Q: The target is a carboxymuconolactone decarboxylase-like domain-containing protein from Natronolimnobius sp. AArcel1: MNTELWTETGLTSQESECVILAIARAMDFDYQWHDHVIAARERAGLSRDTILAISREETDAIDEPNRSLVEYAFEFVETAGNISEKTHERIASEYSDNTIAGLAILAGYYVSMVHILRVLDIRLEEEFVGWELENYNS

The starting nanobody, numbered sequentially along its chain, is: QVQLVETGGGLVQPGGSLKLSCAASGSIPSNIDMGWYRQAPGKQRELVATMFSEDGSYSEDSVKGRFTISRDNAKNTVYLQMNSLKPEDTAVYYCNAWLSNIFNFDYWGQGTQVTVSS

Predicted complex (target, then binder):
Amino acid sequence: MNTELWTETGLTSQESECVILAIARAMDFDYQWHDHVIAARERAGLSRDTILAISREETDAIDEPNRSLVEYAFEFVETAGNISEKTHERIASEYSDNTIAGLAILAGYYVSMVHILRVLDIRLEEEFVGWELENYNS
Amino acid sequence: QVQLVETGGGLVQPGGSLKLSCAASGSIPSNIDMGWYRQAPGKQRELVATMFSEDGSYSEDSVKGRFTISRDNAKNTVYLQMNSLKPEDTAVYYCNAWLSNIFNFDYWGQGTQVTVSS
Repeated sequence: MNTELWTETGLTSQESECVILAIARAMDFDYQWHDHVIAARERAGLSRDTILAISREETDAIDEPNRSLVEYAFEFVETAGNISEKTHERIASEYSDNTIAGLAILAGYYVSMVHILRVLDIRLEEEFVGWELENYNS
Repeated sequence: QVQLVETGGGLVQPGGSLKLSCAASGSIPSNIDMGWYRQAPGKQRELVATMFSEDGSYSEDSVKGRFTISRDNAKNTVYLQMNSLKPEDTAVYYCNAWLSNIFNFDYWGQGTQVTVSS
């Protein structure tokens, strides 16, 4: 596998954070949600409304291309990567083949991190931001 | 290895202007976000402005209307035009280059001092 795809997926930071947050939400993994809410809000400029929409799985409230990425990530988790033709076509209308490969690698990586961190019992060292940002004012 | 080099800091009177530059050298992803942070003595580093890879930008409310971020993609350089400077803007200004992915690309310059004093 090309190691450059592991380090440069072709997605912007905002797009990547959408995928990462959707994975964390779909797998109910608070550690990943917490860290990536902070990165998404404070560094990537992702709106609070978009994060709330991801948390509630209300993807119709998310603007493209982030909507298609979030929907891809939810389906990736639900089907273990057996992405439907319709979902693939939406992604392919926006992204090159190299970026599509990078997206799959990013999603697989963050699914694996959920499994690994859970097995190792890694826990937050601070108050969880909340699935609906109850404890996070930024 | 990537290096970020800030220039353009200095001493200026209140109401004056400065233009900061941050040139990135080395291998940078094309979809990198670049921006400016500042740290006043005894305070936490805070975001000033970000230039997103997709040509959007953000500026903190305290500097909005006075500071303008821009970039030259051909030179991998981001600029911060600072107008109507106030003593409260006195800080070390740091350039940052950031991309969220599997292995975060997160580089910081060494900073440039801006001092606004009569």

How does it sit?

A: All structures and outcomes here are computed predictions, untested by experiment. CDR3 spans several target helices: its Ile102 nestles against the target's Trp6, Ile105, Leu106 and Tyr109, while its Asn96, Trp98 and Asp106 engage the target's Arg43. CDR1 and CDR2 meet neighboring loops.

Q: In the first trial, are E54K and S100N expected to keep, gain or lose binding?

A: They are likely to lose much of it. CDR2's Glu54 lies against the target's Thr12, and CDR3's Ser100 hydrogen-bonds to the target's Ser13, Ser16 and Glu17. The variant has no reliable placement, and either mutation could be responsible.

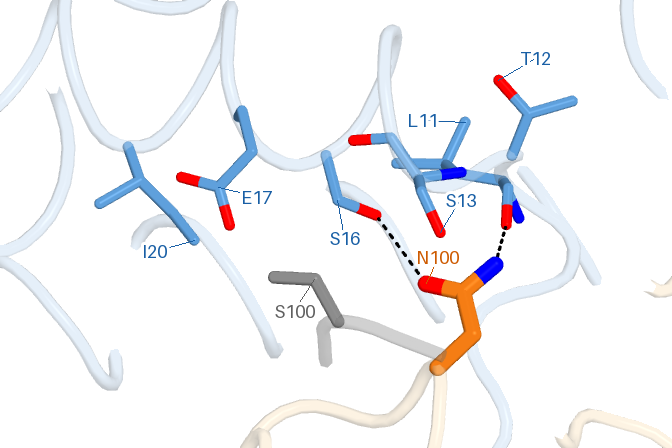
S100N near the target's Ser13, Ser16 and Glu17, with the old side chain gray, the new orange and target residues blue. Only one of the repeated predictions is pictured each time, with dashes for its possible hydrogen bonds; the description keeps to bonds found in a majority of the models.

Q: Are F52Y, W98Y, S100V and F105L together neutral?

A: No, they are predicted to help. Val100 gives up serine's bond to the target's Glu17 but keeps its backbone bonds and adds side-chain contact with Ser16. Tyr52 preserves phenylalanine's contacts, Tyr98 retains only the target's Arg43, and position 105 still makes no steady contact. Credit cannot be divided, but all four enter the parent sequence.

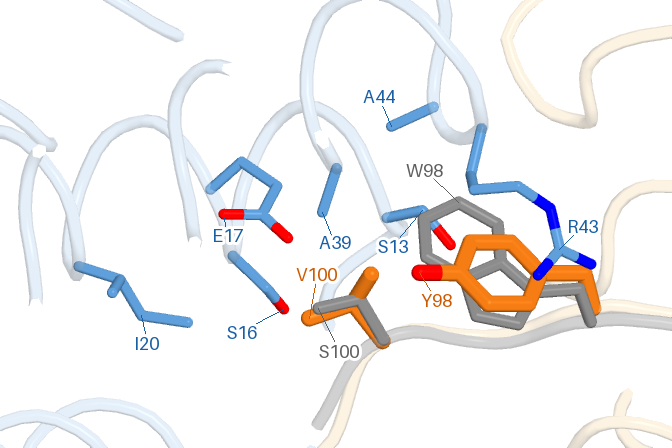
S100V and W98Y near the target's Ser13, Glu17 and Arg43.

Q: What do D33G, N96Q, N101V and D106P do to affinity?

A: They lower predicted affinity sharply, leaving the pose uncertain. The binder's Asp33 only grazes the target, but Asn101 hydrogen-bonds to the target's Thr7 backbone, and Asn96 and Asp106 hold its Arg43. Proline cannot replace that salt bridge, which may contribute.

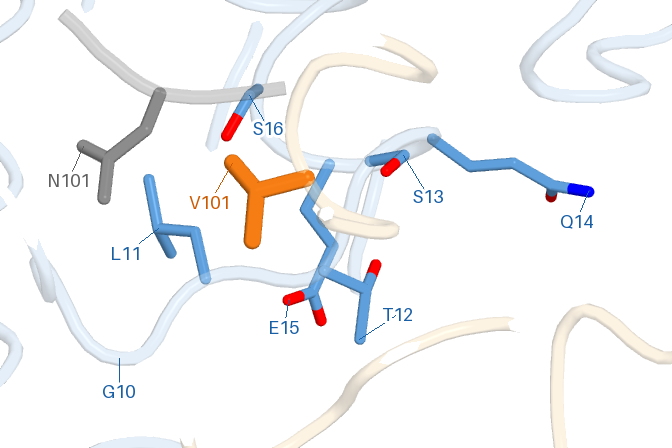
N101V, overlaid on the earlier pose, near the target's Leu11, Thr12 and Ser13.

Q: How would Y52I, E54Y, Y98H and I102V change the interaction?

A: They would greatly weaken it in the prediction, with no dependable pose. The binder loses Tyr52 and Tyr98, along with Glu54's hydrogen bonds to the target's Thr12 and Gln14. Valine also offers less bulk to the hydrophobic patch around the target's Trp6.

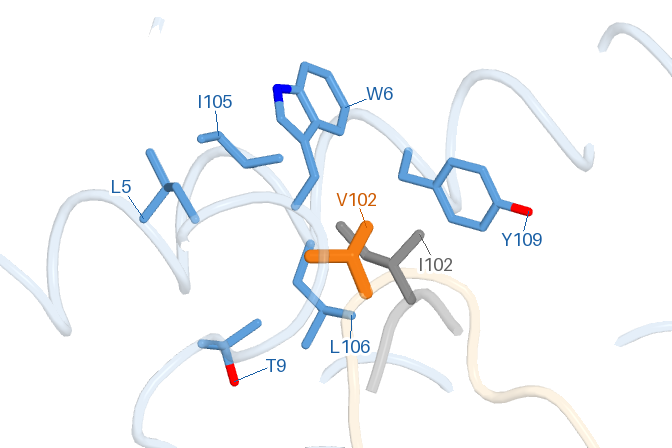
I102V near the target's Trp6, Ile105, Leu106 and Tyr109.

Q: Should Y98G alone keep, gain or lose binding?

A: A heavy loss is likely. The binder's Tyr98 rests against the target's Arg43, and aromatic rings pair well with arginine's flat, charged end. Glycine offers no side chain, and no clear pose emerges.

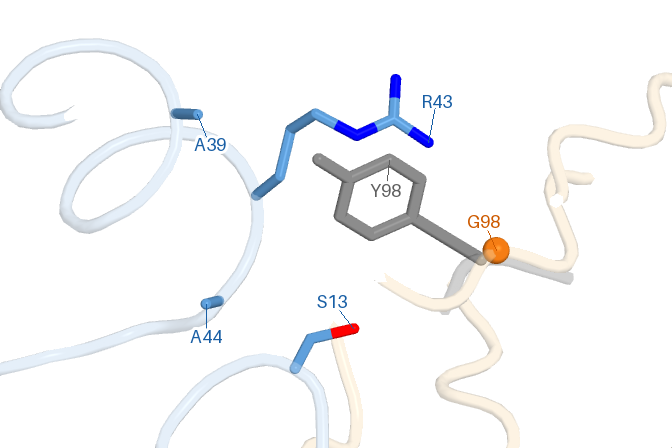
Y98G near the target's Ala39, Arg43 and Ala44.

Q: Is Y98D neutral?

A: No, it is predicted to be very detrimental, and the docking is unresolved. Aspartate could in principle pair with the target's Arg43, but charge apparently cannot replace the ring.

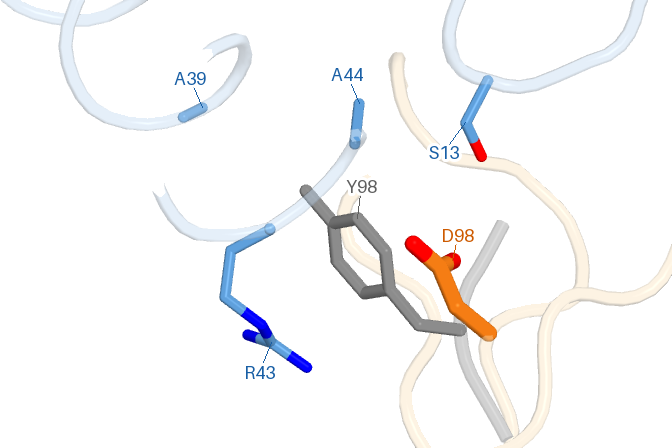
Y98D, overlaid on the earlier pose, near the target's Arg43.

Q: What does L99P do to affinity?

A: Computed affinity falls steeply, with no settled pose. CDR3's Leu99 leans on the target's Thr12. Proline shortens that reach and constrains the backbone, perhaps distorting the loop.

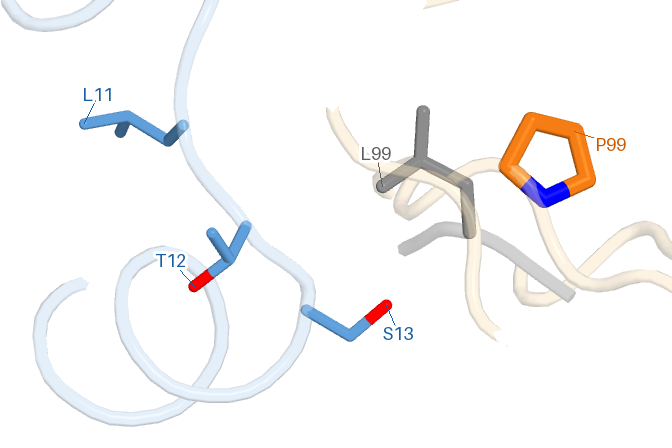
L99P, overlaid on the earlier pose, near the target's Thr12.

Q: How would Y98M change the interaction?

A: The modelled interaction is much weaker, its geometry uncertain. Methionine is sizable and hydrophobic but lacks a flat face, suggesting that the target's Arg43 needs more than bulk.

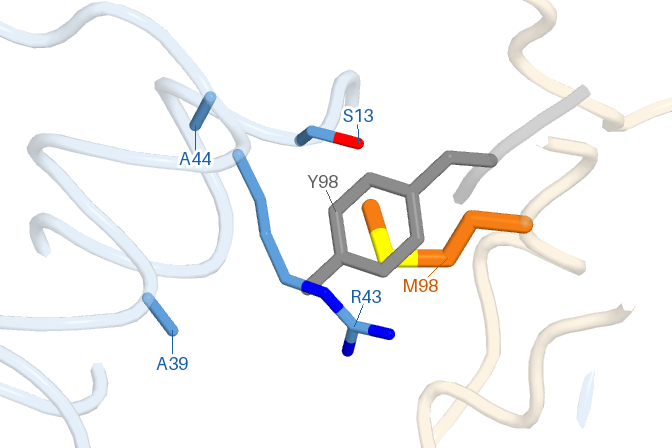
Y98M near the target's Arg43 and Ala44.

Q: Is Y52V expected to keep, gain or lose binding?

A: It is likely to lose a great deal, and it finds no convincing pose. CDR2's Tyr52 covers the target's Ala44 and Gly45, a small-residue surface that valine is probably too short to reach.

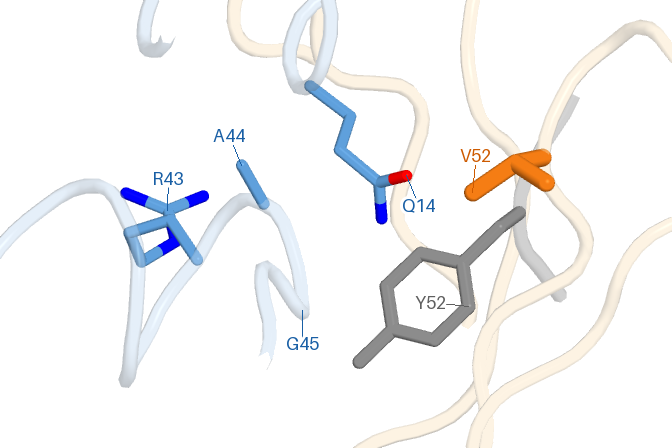
Y52V near the target's Ala44 and Gly45.

Q: Are D33Y, N96Y, L99R and N101P neutral?

A: No, the prediction is far worse, without a trustworthy pose. They replace the binder's Asp33 and side chains contacting the target's Arg43, Thr12 and Thr7, so no single cause stands out.

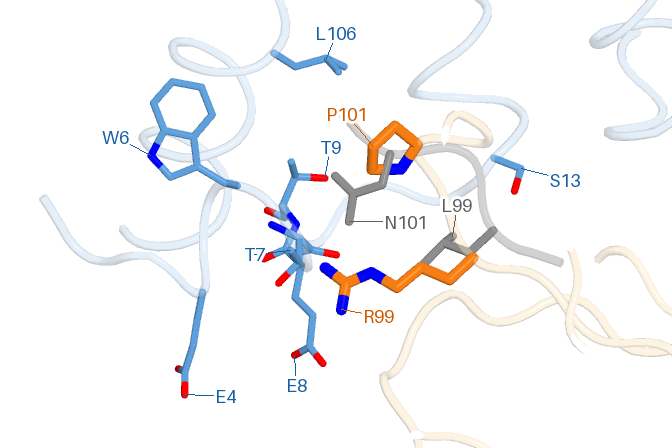
N101P and L99R, overlaid on the earlier pose, near the target's Trp6, Thr7 and Ser13.

Q: What do N31E, S53K, Y98I and V100M do to affinity?

A: Predicted affinity drops sharply, and the placement is unclear. The binder's Asn31 bonds to the target's Leu11 backbone, Ser53 skims its Thr12, and Val100 fits against its Ser13, Ser16 and Glu17. Losing the ring at 98 might alone suffice.

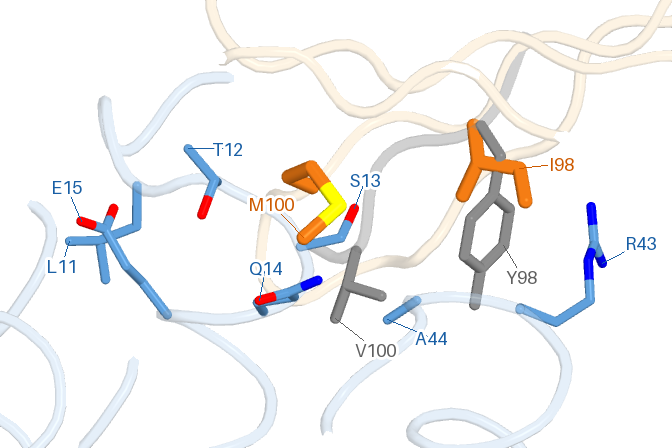
V100M and Y98I, overlaid on the earlier pose, near the target's Ser13 and Arg43.

Q: How would N31K change the interaction?

A: It is predicted to strengthen it. CDR1 trades asparagine's hydrogen bond for a lysine lying along the target's Gly10, Leu11 and Thr12. That broader contact seems to outweigh the binder's Glu54 losing its bond to the target's Thr12 and nearing the like-charged Glu15. Lys31 joins the parent sequence.

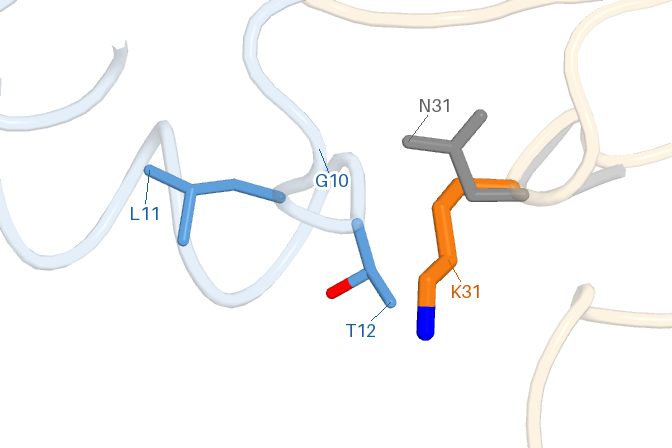
N31K near the target's Gly10, Leu11 and Thr12.

Q: Should D33H with L105R keep, gain or lose binding?

A: A large loss is expected, with no firm pose. The binder's Asp33 and Leu105 only brush the target's Ser13 and Thr7 respectively, so the contacts don't explain it.

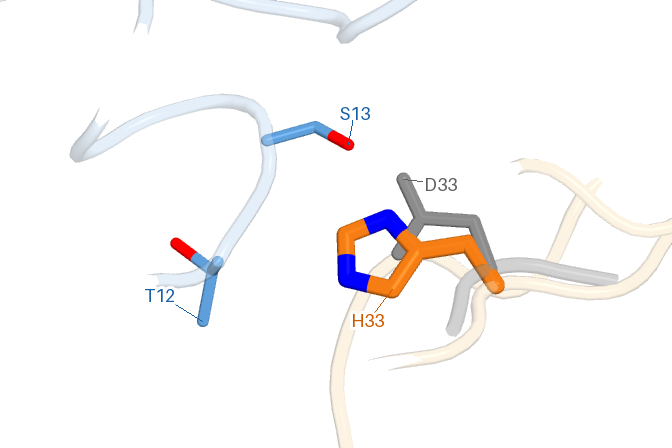
D33H, overlaid on the earlier pose, near the target's Thr12 and Ser13.

Q: Is N101G with F103I neutral?

A: No, the pair is modelled as beneficial. Position 101 loses its bond to the target's Thr7, and Val100 its bond to the target's Ser16. However, the binder's Ile102 and Ile103 now form backbone-to-backbone hydrogen bonds with the target's Trp6, which Phe103 hardly reached, and Ile103 and Leu105 settle against its Thr7. Glycine's flexibility may permit this, though neither mutation is isolated. Both carry forward.

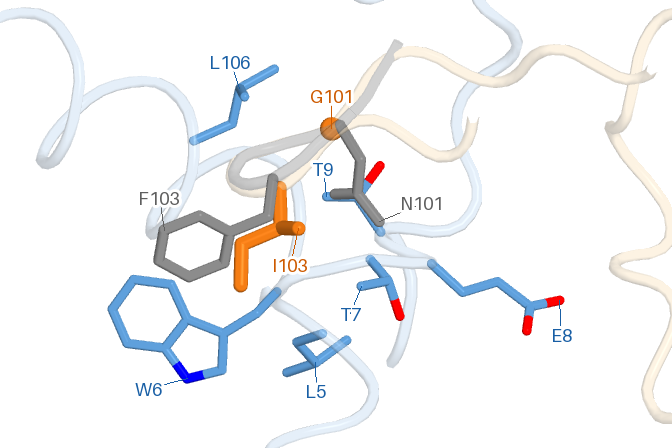
N101G and F103I near the target's Trp6, Thr7 and Leu106.

Q: What do Y98K and I102F do to affinity?

A: They greatly lower predicted affinity and leave the pose in doubt. Lysine replaces the ring with a positive charge beside the target's Arg43, while phenylalanine may crowd the hydrophobic patch that Ile102 fills.

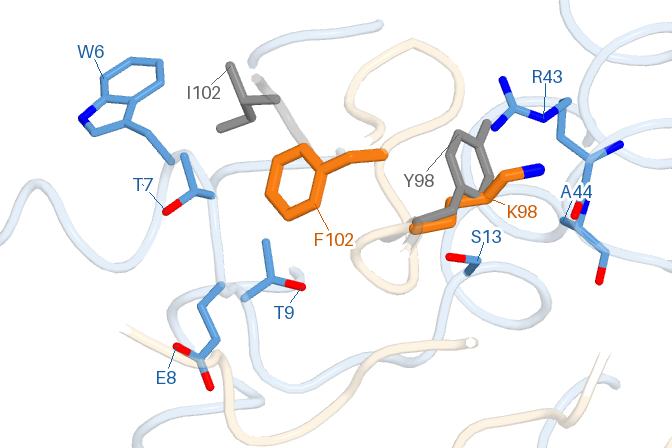
I102F and Y98K, overlaid on the earlier pose, near the target's Trp6 and Arg43.

Q: How would Y52A change the interaction?

A: It would weaken it considerably, by prediction. Alanine only grazes the target's Gln14 and Ala44 and leaves Gly45 uncovered, while the binder's Lys31 slips off the target's Leu11. New contacts, from the binder's Asp33 and Leu47 to the target's Ser13 and Glu42 respectively, apparently cannot compensate.

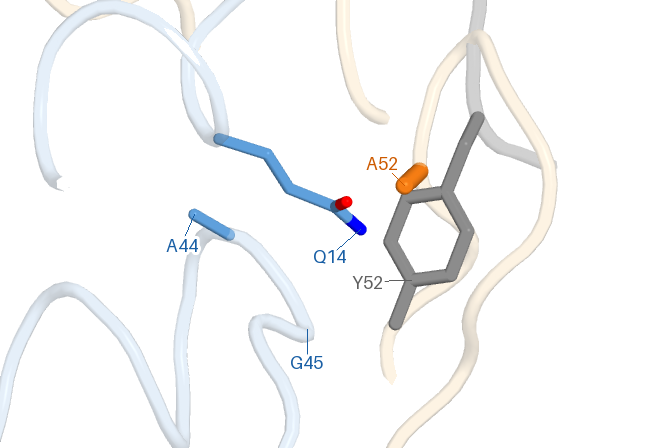
Y52A near the target's Gln14, Ala44 and Gly45.

Q: Is D33Y alone expected to keep, gain or lose binding?

A: It is likely to lose substantially. Where CDR1's aspartate skims the target's Ser13, tyrosine reaches its Thr12, and the binder's Glu54 loses contact there. Crowding is possible, but the contacts hardly explain so large a drop.

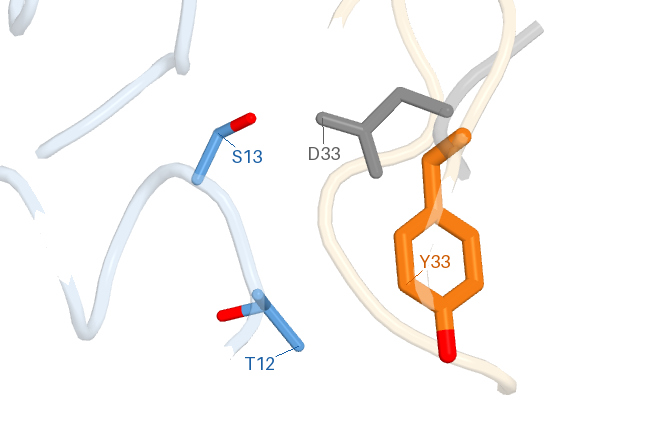
D33Y near the target's Thr12 and Ser13.

Q: Are P29R, K31G, L99Q and G101M neutral?

A: No, they are predicted to be very harmful, with no credible pose. They alter the binder's contacts along the target's loop at Glu8 and Gly10 to Thr12, and remove glycine's flexibility from CDR3. Their effects cannot be separated.

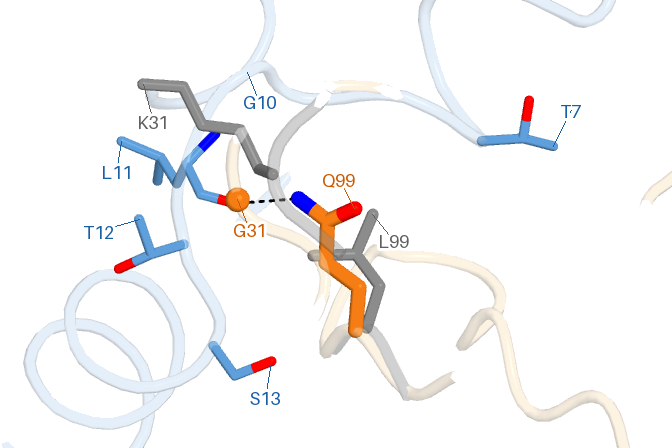
L99Q and K31G near the target's Gly10, Leu11 and Thr12.

Q: Which design is best overall?

A: The one carrying N31K, F52Y, W98Y, S100V, N101G, F103I and F105L. It is predicted to bind far better than the start, with a confidently modelled interface: QVQLVETGGGLVQPGGSLKLSCAASGSIPSKIDMGWYRQAPGKQRELVATMYSEDGSYSEDSVKGRFTISRDNAKNTVYLQMNSLKPEDTAVYYCNAYLVGIINLDYWGQGTQVTVSS

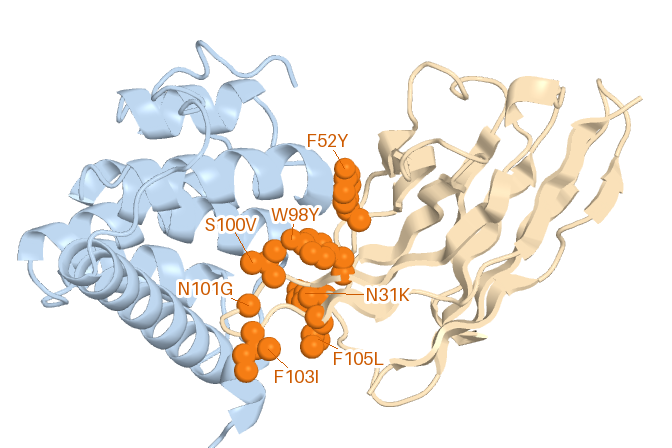
The final complex, with the target pale blue, the binder pale orange and side chains differing from the start as orange spheres.

Q: What does this target want from a binder?

A: The predictions favor large aromatic rings at binder positions 52 and 98, over the target's Ala44 and Gly45 and against its Arg43. That arginine also takes hydrogen bonds from the binder's Asn96 and framework Tyr37, and a salt bridge from Asp106. Along the target's Gly10 to Thr12 loop, they favor the long side chains of Lys31 and Leu99.

At the CDR3 tip, the favored combination is compact Val100, flexible Gly101, and Ile102 and Ile103 bonding to the target's Trp6 backbone, with Ile102 filling the hydrophobic patch. These are supported as a set rather than individually.

The predictions argue against small side chains at binder position 52, non-aromatic ones at 98, proline at 99 and tyrosine at 33, even though Asp33 scarcely meets the target.